# Designing a minibinder for a YCII-related domain-containing protein

The target is a YCII-related domain-containing protein from Actinomycetes.

Target sequence: MTTYCVHYVYDDRAGLRDELRPRHRQYLRTLLDAGDLLASGPWVGAAEPTTRRDDGPETAPPAAAPGAEAPGALLVLRAADTAAVAALLDADPFWVEGLVAARTVRAWDPVLGPWG

Starting binder: NRARPLTPEERERLRRLRANFFEKVREAQVKLDRYQRELAKDPGGGSPEVQEALRRFREAFAPYDEALVTYANPVELYR

Backbone model:
Amino acid sequence: MTTYCVHYVYDDRAGLRDELRPRHRQYLRTLLDAGDLLASGPWVGAAEPTTRRDDGPETAPPAAAPGAEAPGALLVLRAADTAAVAALLDADPFWVEGLVAARTVRAWDPVLGPWG
Amino acid sequence: NRARPLTPEERERLRRLRANFFEKVREAQVKLDRYQRELAKDPGGGSPEVQEALRRFREAFAPYDEALVTYANPVELYR
């Protein structure tokens, strides 16, 4: 079993996402109870980058443009491989309705924390 | 947590509910994929082919939703 971090990027149908969210959470609850899901939740703000680069005086750029980031979520799962991750997440009501514009999967080693 | 272990019959019923749920997922995905292919051919979405594909997807969504509700409500199996 490998741990995976999954990022959802949603499309712009926030209203339909709100309507479907109880079903989405019902399904994720089944994954949580089975031990397939470790954690999930939507981003609650925009990404806020902090960089150490020194680009010189007076040319320091402002923060990234607000509102450019699509809504999304983080999911943390355990599965045998990425095909197994896809099989579990293909059944998500958000995926079945086509609300997830992009889904990325990355193997993750939880070296520190309650899942190590 | 006060949940008791499932009986063999309860475990078998859950297995069948899960299998049925994933069958409905597959069926809905096939219809969504077809709708998306037809929409790509006619982005305005007004053609009879796009409208039929959308209708078939909507029809497949209802059994998937029902299967999800049934599969996700295990409280009945602990009684």

All structures and binding effects described here are computed predictions, and none is an experimental measurement.

## Step 1

What do L39->A and A72->G do to the starting binder, our first parent?

Prediction: The pair is predicted to be very harmful, so the parent stays. In the parent, A72 on helix 2 rests against target Q26, while L39 on helix 1 has no lasting target contact. The variant cannot be placed reliably on the target. Glycine removes a methyl group and may loosen the helix, though shortening L39 could also disturb the binder's fold.

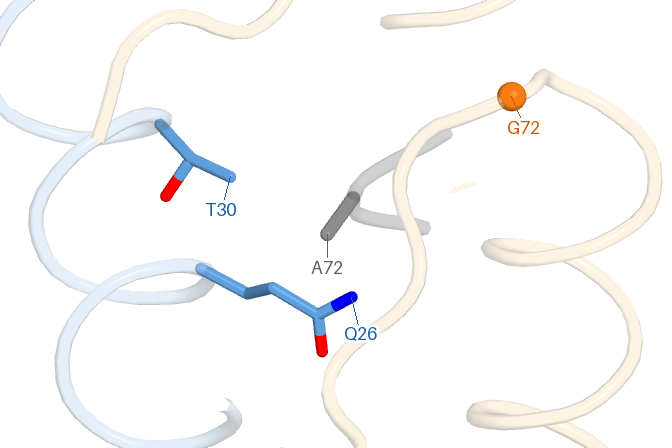
A72->G near target Q26 and T30, with the variant overlaid on the parent's pose, the old residue gray, the new one orange and target residues blue. Throughout, dashed lines are the polar contacts of just the one model drawn; the description keeps to bonds found in a majority of the models.

## Step 2

How does the binder respond to Q29->L and L32->N, both on helix 1?

Prediction: Predicted affinity rises sharply, and this variant becomes the parent. The old side chains only graze the target. Now L29 lies against target D90 and V96, and N32 hydrogen-bonds to the backbone of V96. Binder R58 also gains a salt bridge with target E97. Leucine plausibly suits the nonpolar valine while asparagine satisfies an exposed backbone group, but their contributions cannot be separated.

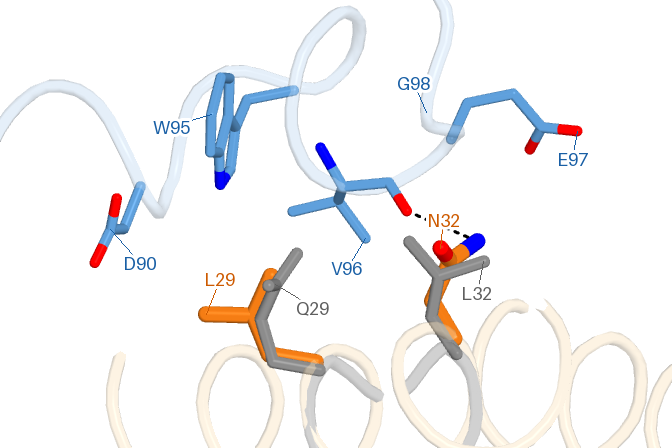
Q29->L and L32->N with target D90, W95, V96, E97 and G98.

## Step 3

What follows from R4->H in a loop, with V25->A and Q36->R on helix 1?

Prediction: The set is predicted to boost binding and is carried forward. Position 4 has no persistent target contact either way, and A25 touches target A91 as valine does. R36 adds a hydrogen bond to the backbone of target G98, perhaps outweighing its closeness to the target's positive R13. Binder F22 gains target Y27, L29 shifts from target V96 to W95, and N32 settles against V96, while binder L68 leaves target P93. No single mutation can take the credit.

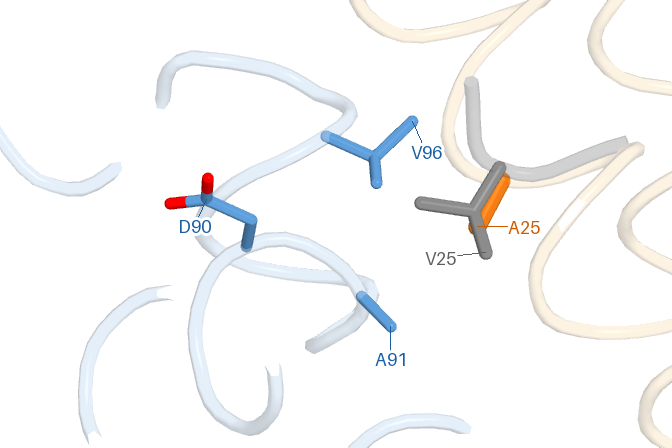
V25->A with target D90, A91 and V96.

## Step 4

What happens with L29->E on helix 1 and Y64->F on helix 2?

Prediction: This variant is expected to be a weaker binder and is set aside. F64 still meets target P93 and V96, but lacks the hydroxyl that bonds to the backbone of target A91. E29 only brushes target D90 and W95, where leucine sits snugly, and binder N32 eases away from V96. Both the missing hydrogen bond and a negative charge near D90 are plausible costs.

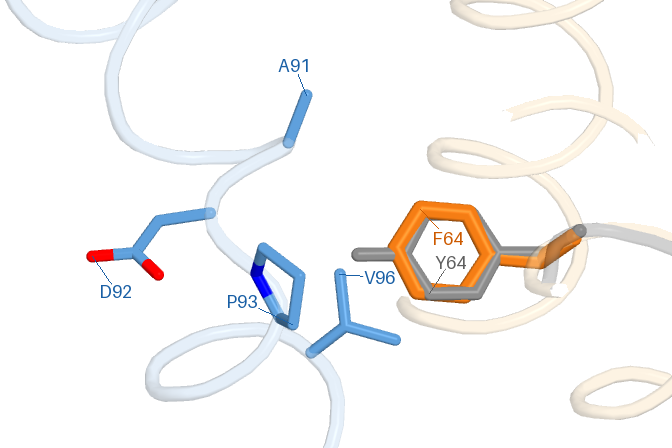
Y64->F with target A91, D92, P93 and V96.

## Step 5

How do Y64->W and V69->R on helix 2 affect binding?

Prediction: Predicted affinity falls steeply, and the parent is kept. Its Y64 bonds to the backbone of target A91 and lies against P93 and V96, while its V69 touches target R23. The variant has no dependable bound structure, so explanations are tentative: tryptophan may not reproduce tyrosine's bonding geometry, and arginine may repel R23.

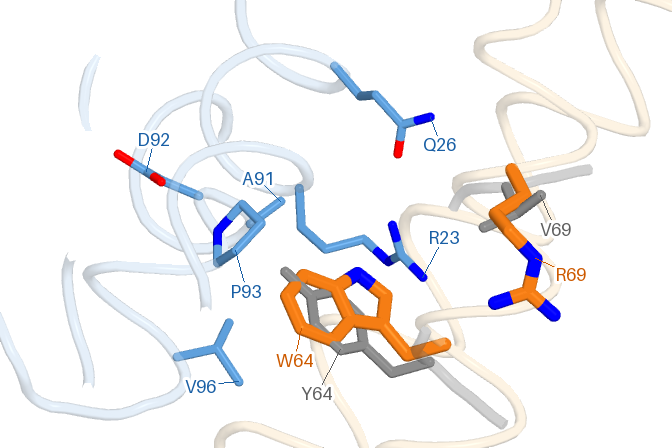
Y64->W and V69->R with target R23, Q26, A91, D92, P93 and V96.

## Step 6

What if helix 2 exchanges two side chains through F61->L and L68->F?

Prediction: The exchange is predicted to be highly damaging and is dropped. Binder position 61 moves from target V96 to E97, trading a nonpolar partner for a charged one, and binder N32 loses its close fit against V96. F68 keeps leucine's partners, target R23 and Y27, and adds Q26. Poorer coverage of V96 or crowding at 68 could be responsible.

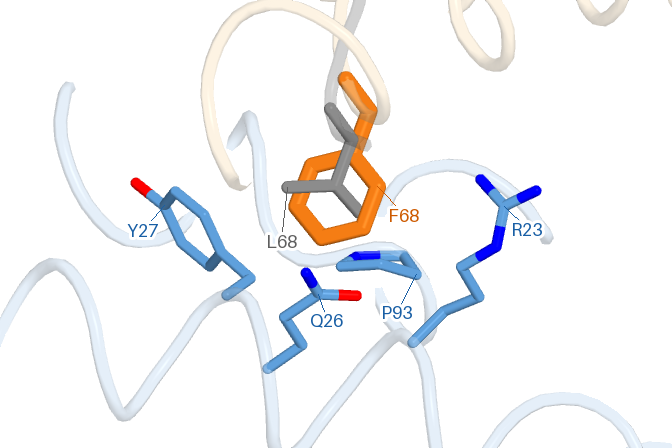
L68->F with target R23, Q26, Y27 and P93.

## Step 7

What is the effect of F22->A and L29->P on helix 1?

Prediction: These mutations are predicted to diminish binding greatly, and neither is kept. In the parent, F22 covers target Y27, L88 and A91, and L29 meets target D90 and W95. No trustworthy binding arrangement emerges for the variant. Alanine probably leaves a hydrophobic patch uncovered, and proline, which lacks a backbone NH, may distort the helix.

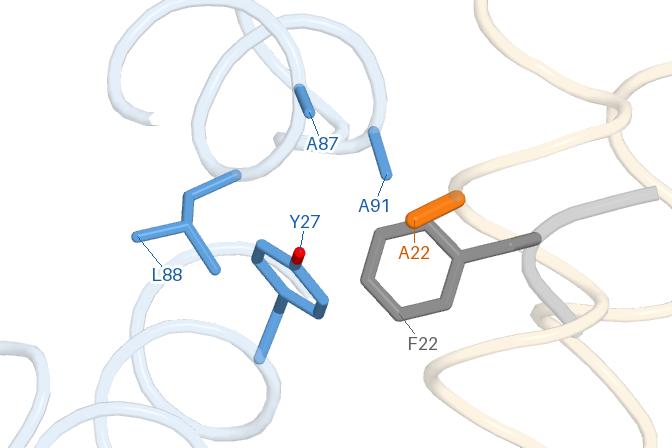
F22->A with target Y27, A87, L88 and A91.

## Step 8

How does the parent fare with L29->K and F61->Y?

Prediction: Predicted affinity falls, so the parent stands. K29 keeps target W95 but loses D90, despite their opposite charges. Y61 retains target V96 and adds E97. Nearby, binder N32 loses its bond to the V96 backbone and touches E97, binder F57 leaves V96, and binder R58 loses its salt bridge to E97. The more polar side chains may unsettle this network.

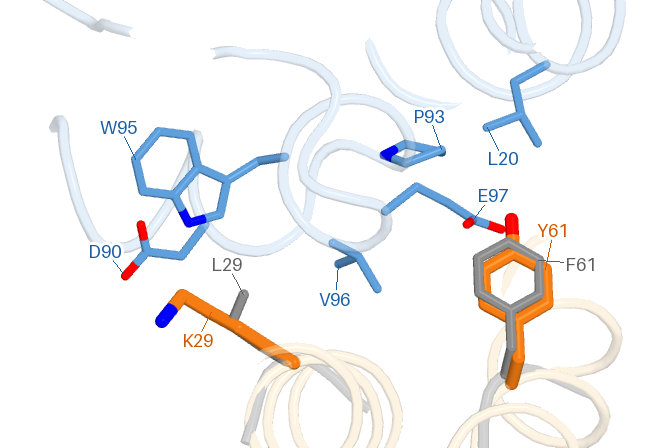
F61->Y and L29->K with target L20, D90, P93, W95, V96 and E97.

## Step 9

What do N73->D and P74->T do near the end of helix 2?

Prediction: Together they are predicted to be helpful, giving a new parent. D73 hydrogen-bonds to target Q26, which asparagine only skims. Neither residue at 74 holds a target contact, but replacing proline may let the helix end reposition. Consistent with that, binder V75 now touches target D33 and binder R79 forms a salt bridge with it, although the binder's negative E76 also comes close.

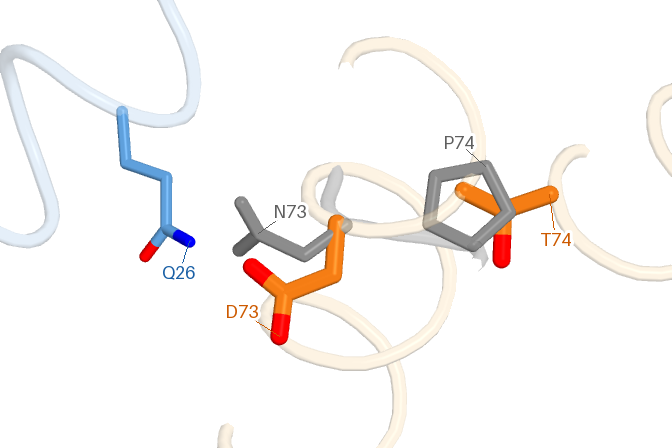
N73->D and P74->T with target Q26.

## Step 10

What comes of F61->W and Y71->M on helix 2, with R79->M at the binder's tail?

Prediction: The set is predicted to be tolerated, with binding about unchanged, and the parent stays. W61 extends from target V96 to L20, P93 and E97, and M71 keeps target T30 while adding Y27. M79 gives up the salt bridge to target D33, but binder E76 also moves away from that like charge. Gains and losses may cancel.

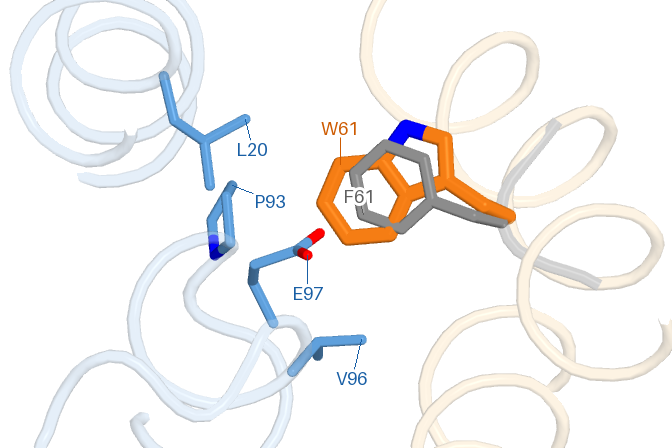
F61->W with target L20, P93, V96 and E97.

## Step 11

How does binding respond to F61->Y, L68->Y and R79->N?

Prediction: A much weaker binder is expected, and the variant is discarded. Y68 keeps target R23 and Y27, adding hydrogen bonds to their backbones and to Q26. N79 holds target D33 by a hydrogen bond in place of a salt bridge, and binder R18 pairs with target D36. However, as Y61 adds target E97, binder N32 and F57 lose hold of target V96, echoing step 8. The new polar contacts apparently cannot offset that loss or possible crowding at 68.

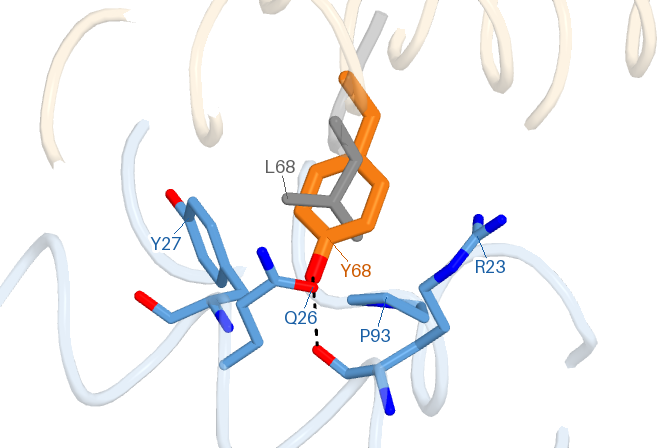
L68->Y with target R23, Q26, Y27 and P93.

## Step 12

What happens when helix 2 takes D65->K, L68->F and V75->I?

Prediction: This combination is predicted to be severely harmful and is not adopted. In the parent, D65 forms a salt bridge with target R23, L68 nestles against target R23 and Y27, and V75 touches target D33. The variant's placement is too uncertain to read contacts from. Reversing the charge beside R23 is a likely cost, though either larger side chain may contribute.

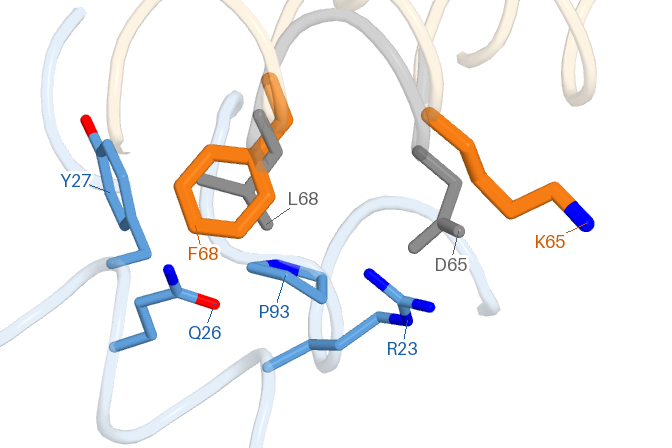
L68->F and D65->K with target R23, Q26, Y27 and P93.

## Step 13

What results from pairing F61->V with A72->R?

Prediction: There is a large fall in predicted affinity, and the parent remains. R72 keeps alanine's contact with target Q26 and adds a hydrogen bond, while binder R18 gains a salt bridge to target D36. But V61 loses target V96 and hardly reaches R23 or E97. Binder F57, R58 and L68 also lose their links to target V96, E97 and R23, respectively. The ring at 61 may therefore support its neighbours.

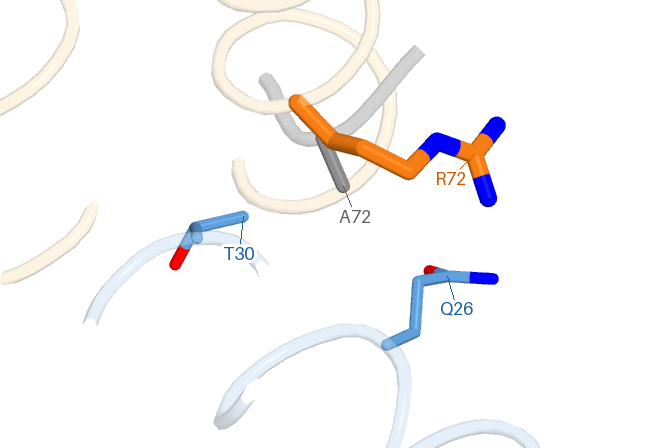
A72->R with target Q26 and T30.

## Step 14

What about A28->G on helix 1, with F57->S and L68->E on helix 2?

Prediction: The trio is predicted to be very damaging and is left behind. The parent's A28 only grazes target V96, but its F57 covers V96 and E97, and its L68 meets target R23 and Y27. No convincing complex is found for the variant. Losing large hydrophobic side chains probably costs more than glutamate could gain near R23, and glycine may weaken helix 1.

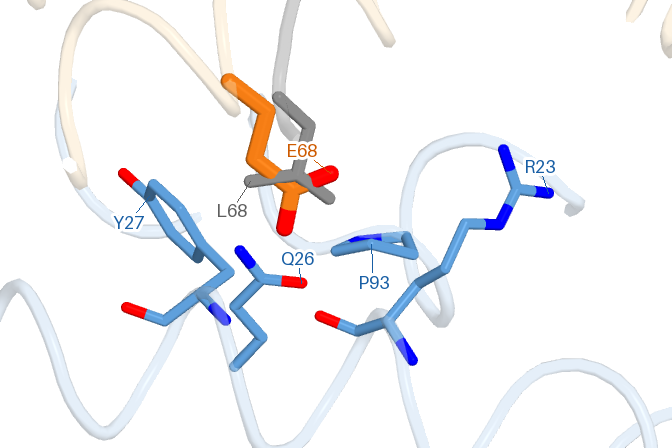
L68->E with target R23, Q26, Y27 and P93.

## Step 15

How does a variant with A72->L and E76->I compare with the parent?

Prediction: The pair is predicted to diminish binding, so neither is retained. L72 touches target Q26 as alanine does, and I76 removes a like charge near target D33. These local changes do not explain the result. Farther away, binder N32 loses its grip on target V96, binder F22 leaves target L88, and binder R58 approaches the target's positive R13. Binder L29 regains V96, so the whole binder may have shifted.

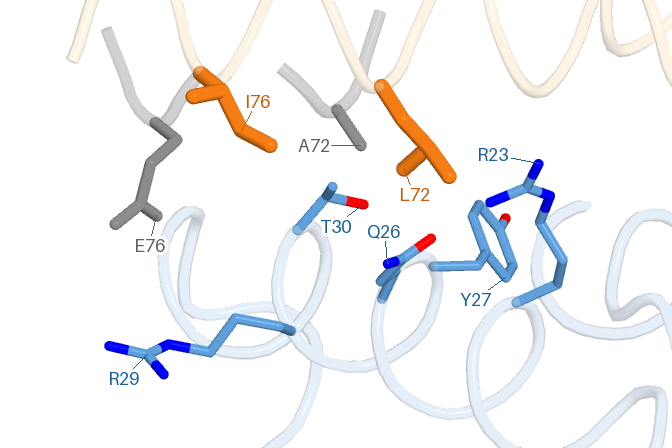
A72->L and E76->I with target R23, Q26, Y27, R29 and T30.

## Step 16

What do F22->E and A25->D do on helix 1?

Prediction: They are predicted to be harmful, and the parent is unchanged. E22 loses the ring's contacts with target Y27, L88 and A91, while D25 still touches A91. Binder L29 shifts from target W95 to V96 and binder L68 regains target P93, but binder N32 and V75 no longer fit against target V96 and D33. Acidic side chains probably suit this largely nonpolar patch poorly, especially with target D90 nearby.

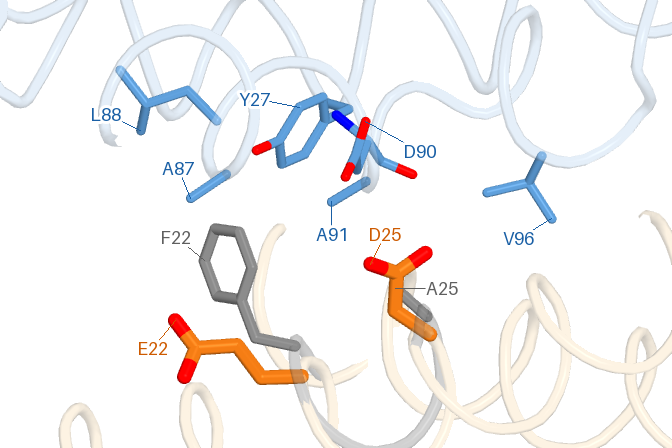
F22->E and A25->D with target Y27, A87, L88, D90, A91 and V96.

## The resulting design

The best design is the parent from step 9, carrying R4->H, V25->A, Q29->L, L32->N, Q36->R, N73->D and P74->T. It is expected to be a much stronger binder than the start, and its interface is modelled with confidence.

Final binder: NRAHPLTPEERERLRRLRANFFEKAREALVKNDRYRRELAKDPGGGSPEVQEALRRFREAFAPYDEALVTYADTVELYR

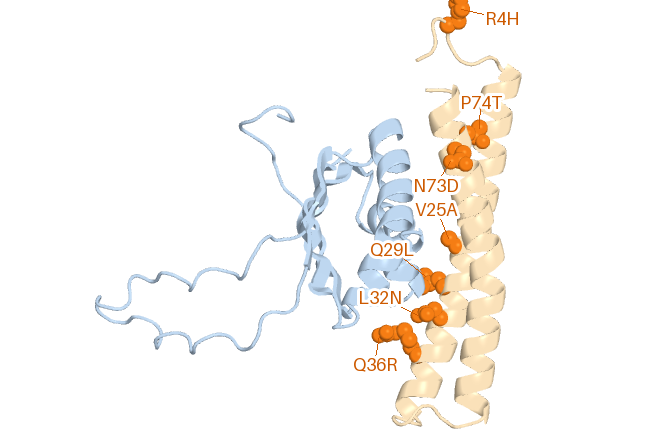
The whole final complex, with the target pale blue, the binder pale orange and side chains that differ from the start as orange spheres.

## What this target wants from a binder

The predictions favor hydrophobic contact from both binder helices, edged with well-placed polar groups. Every step combines mutations, so preferences at single positions are inferences.

On helix 1, they favor F21 and F22 against target Y27 and A91, leucine at 29 beside target W95, and asparagine at 32 bonding to the backbone of target V96.

On helix 2, they favor aromatic F57, F61 and Y64 around target V96, with the Y64 hydroxyl reaching the backbone of target A91. Tryptophan appears tolerable at 61. Leucine suits 68, against target R23 and Y27, and alanine suits 72, beside target Q26. Binder R58, D65 and D73 supply complementary partners for target E97, R23 and Q26, respectively, while the R79 salt bridge seems replaceable.

The predictions disfavor variants with charge or proline at 29, a small or acidic residue at 22, aliphatic residues or tyrosine at 61, rings or glutamate at 68, positive charge facing target R23, or glycine within the helices. Above all, they favor preserving the hold on target V96 over adding hydrogen bonds elsewhere.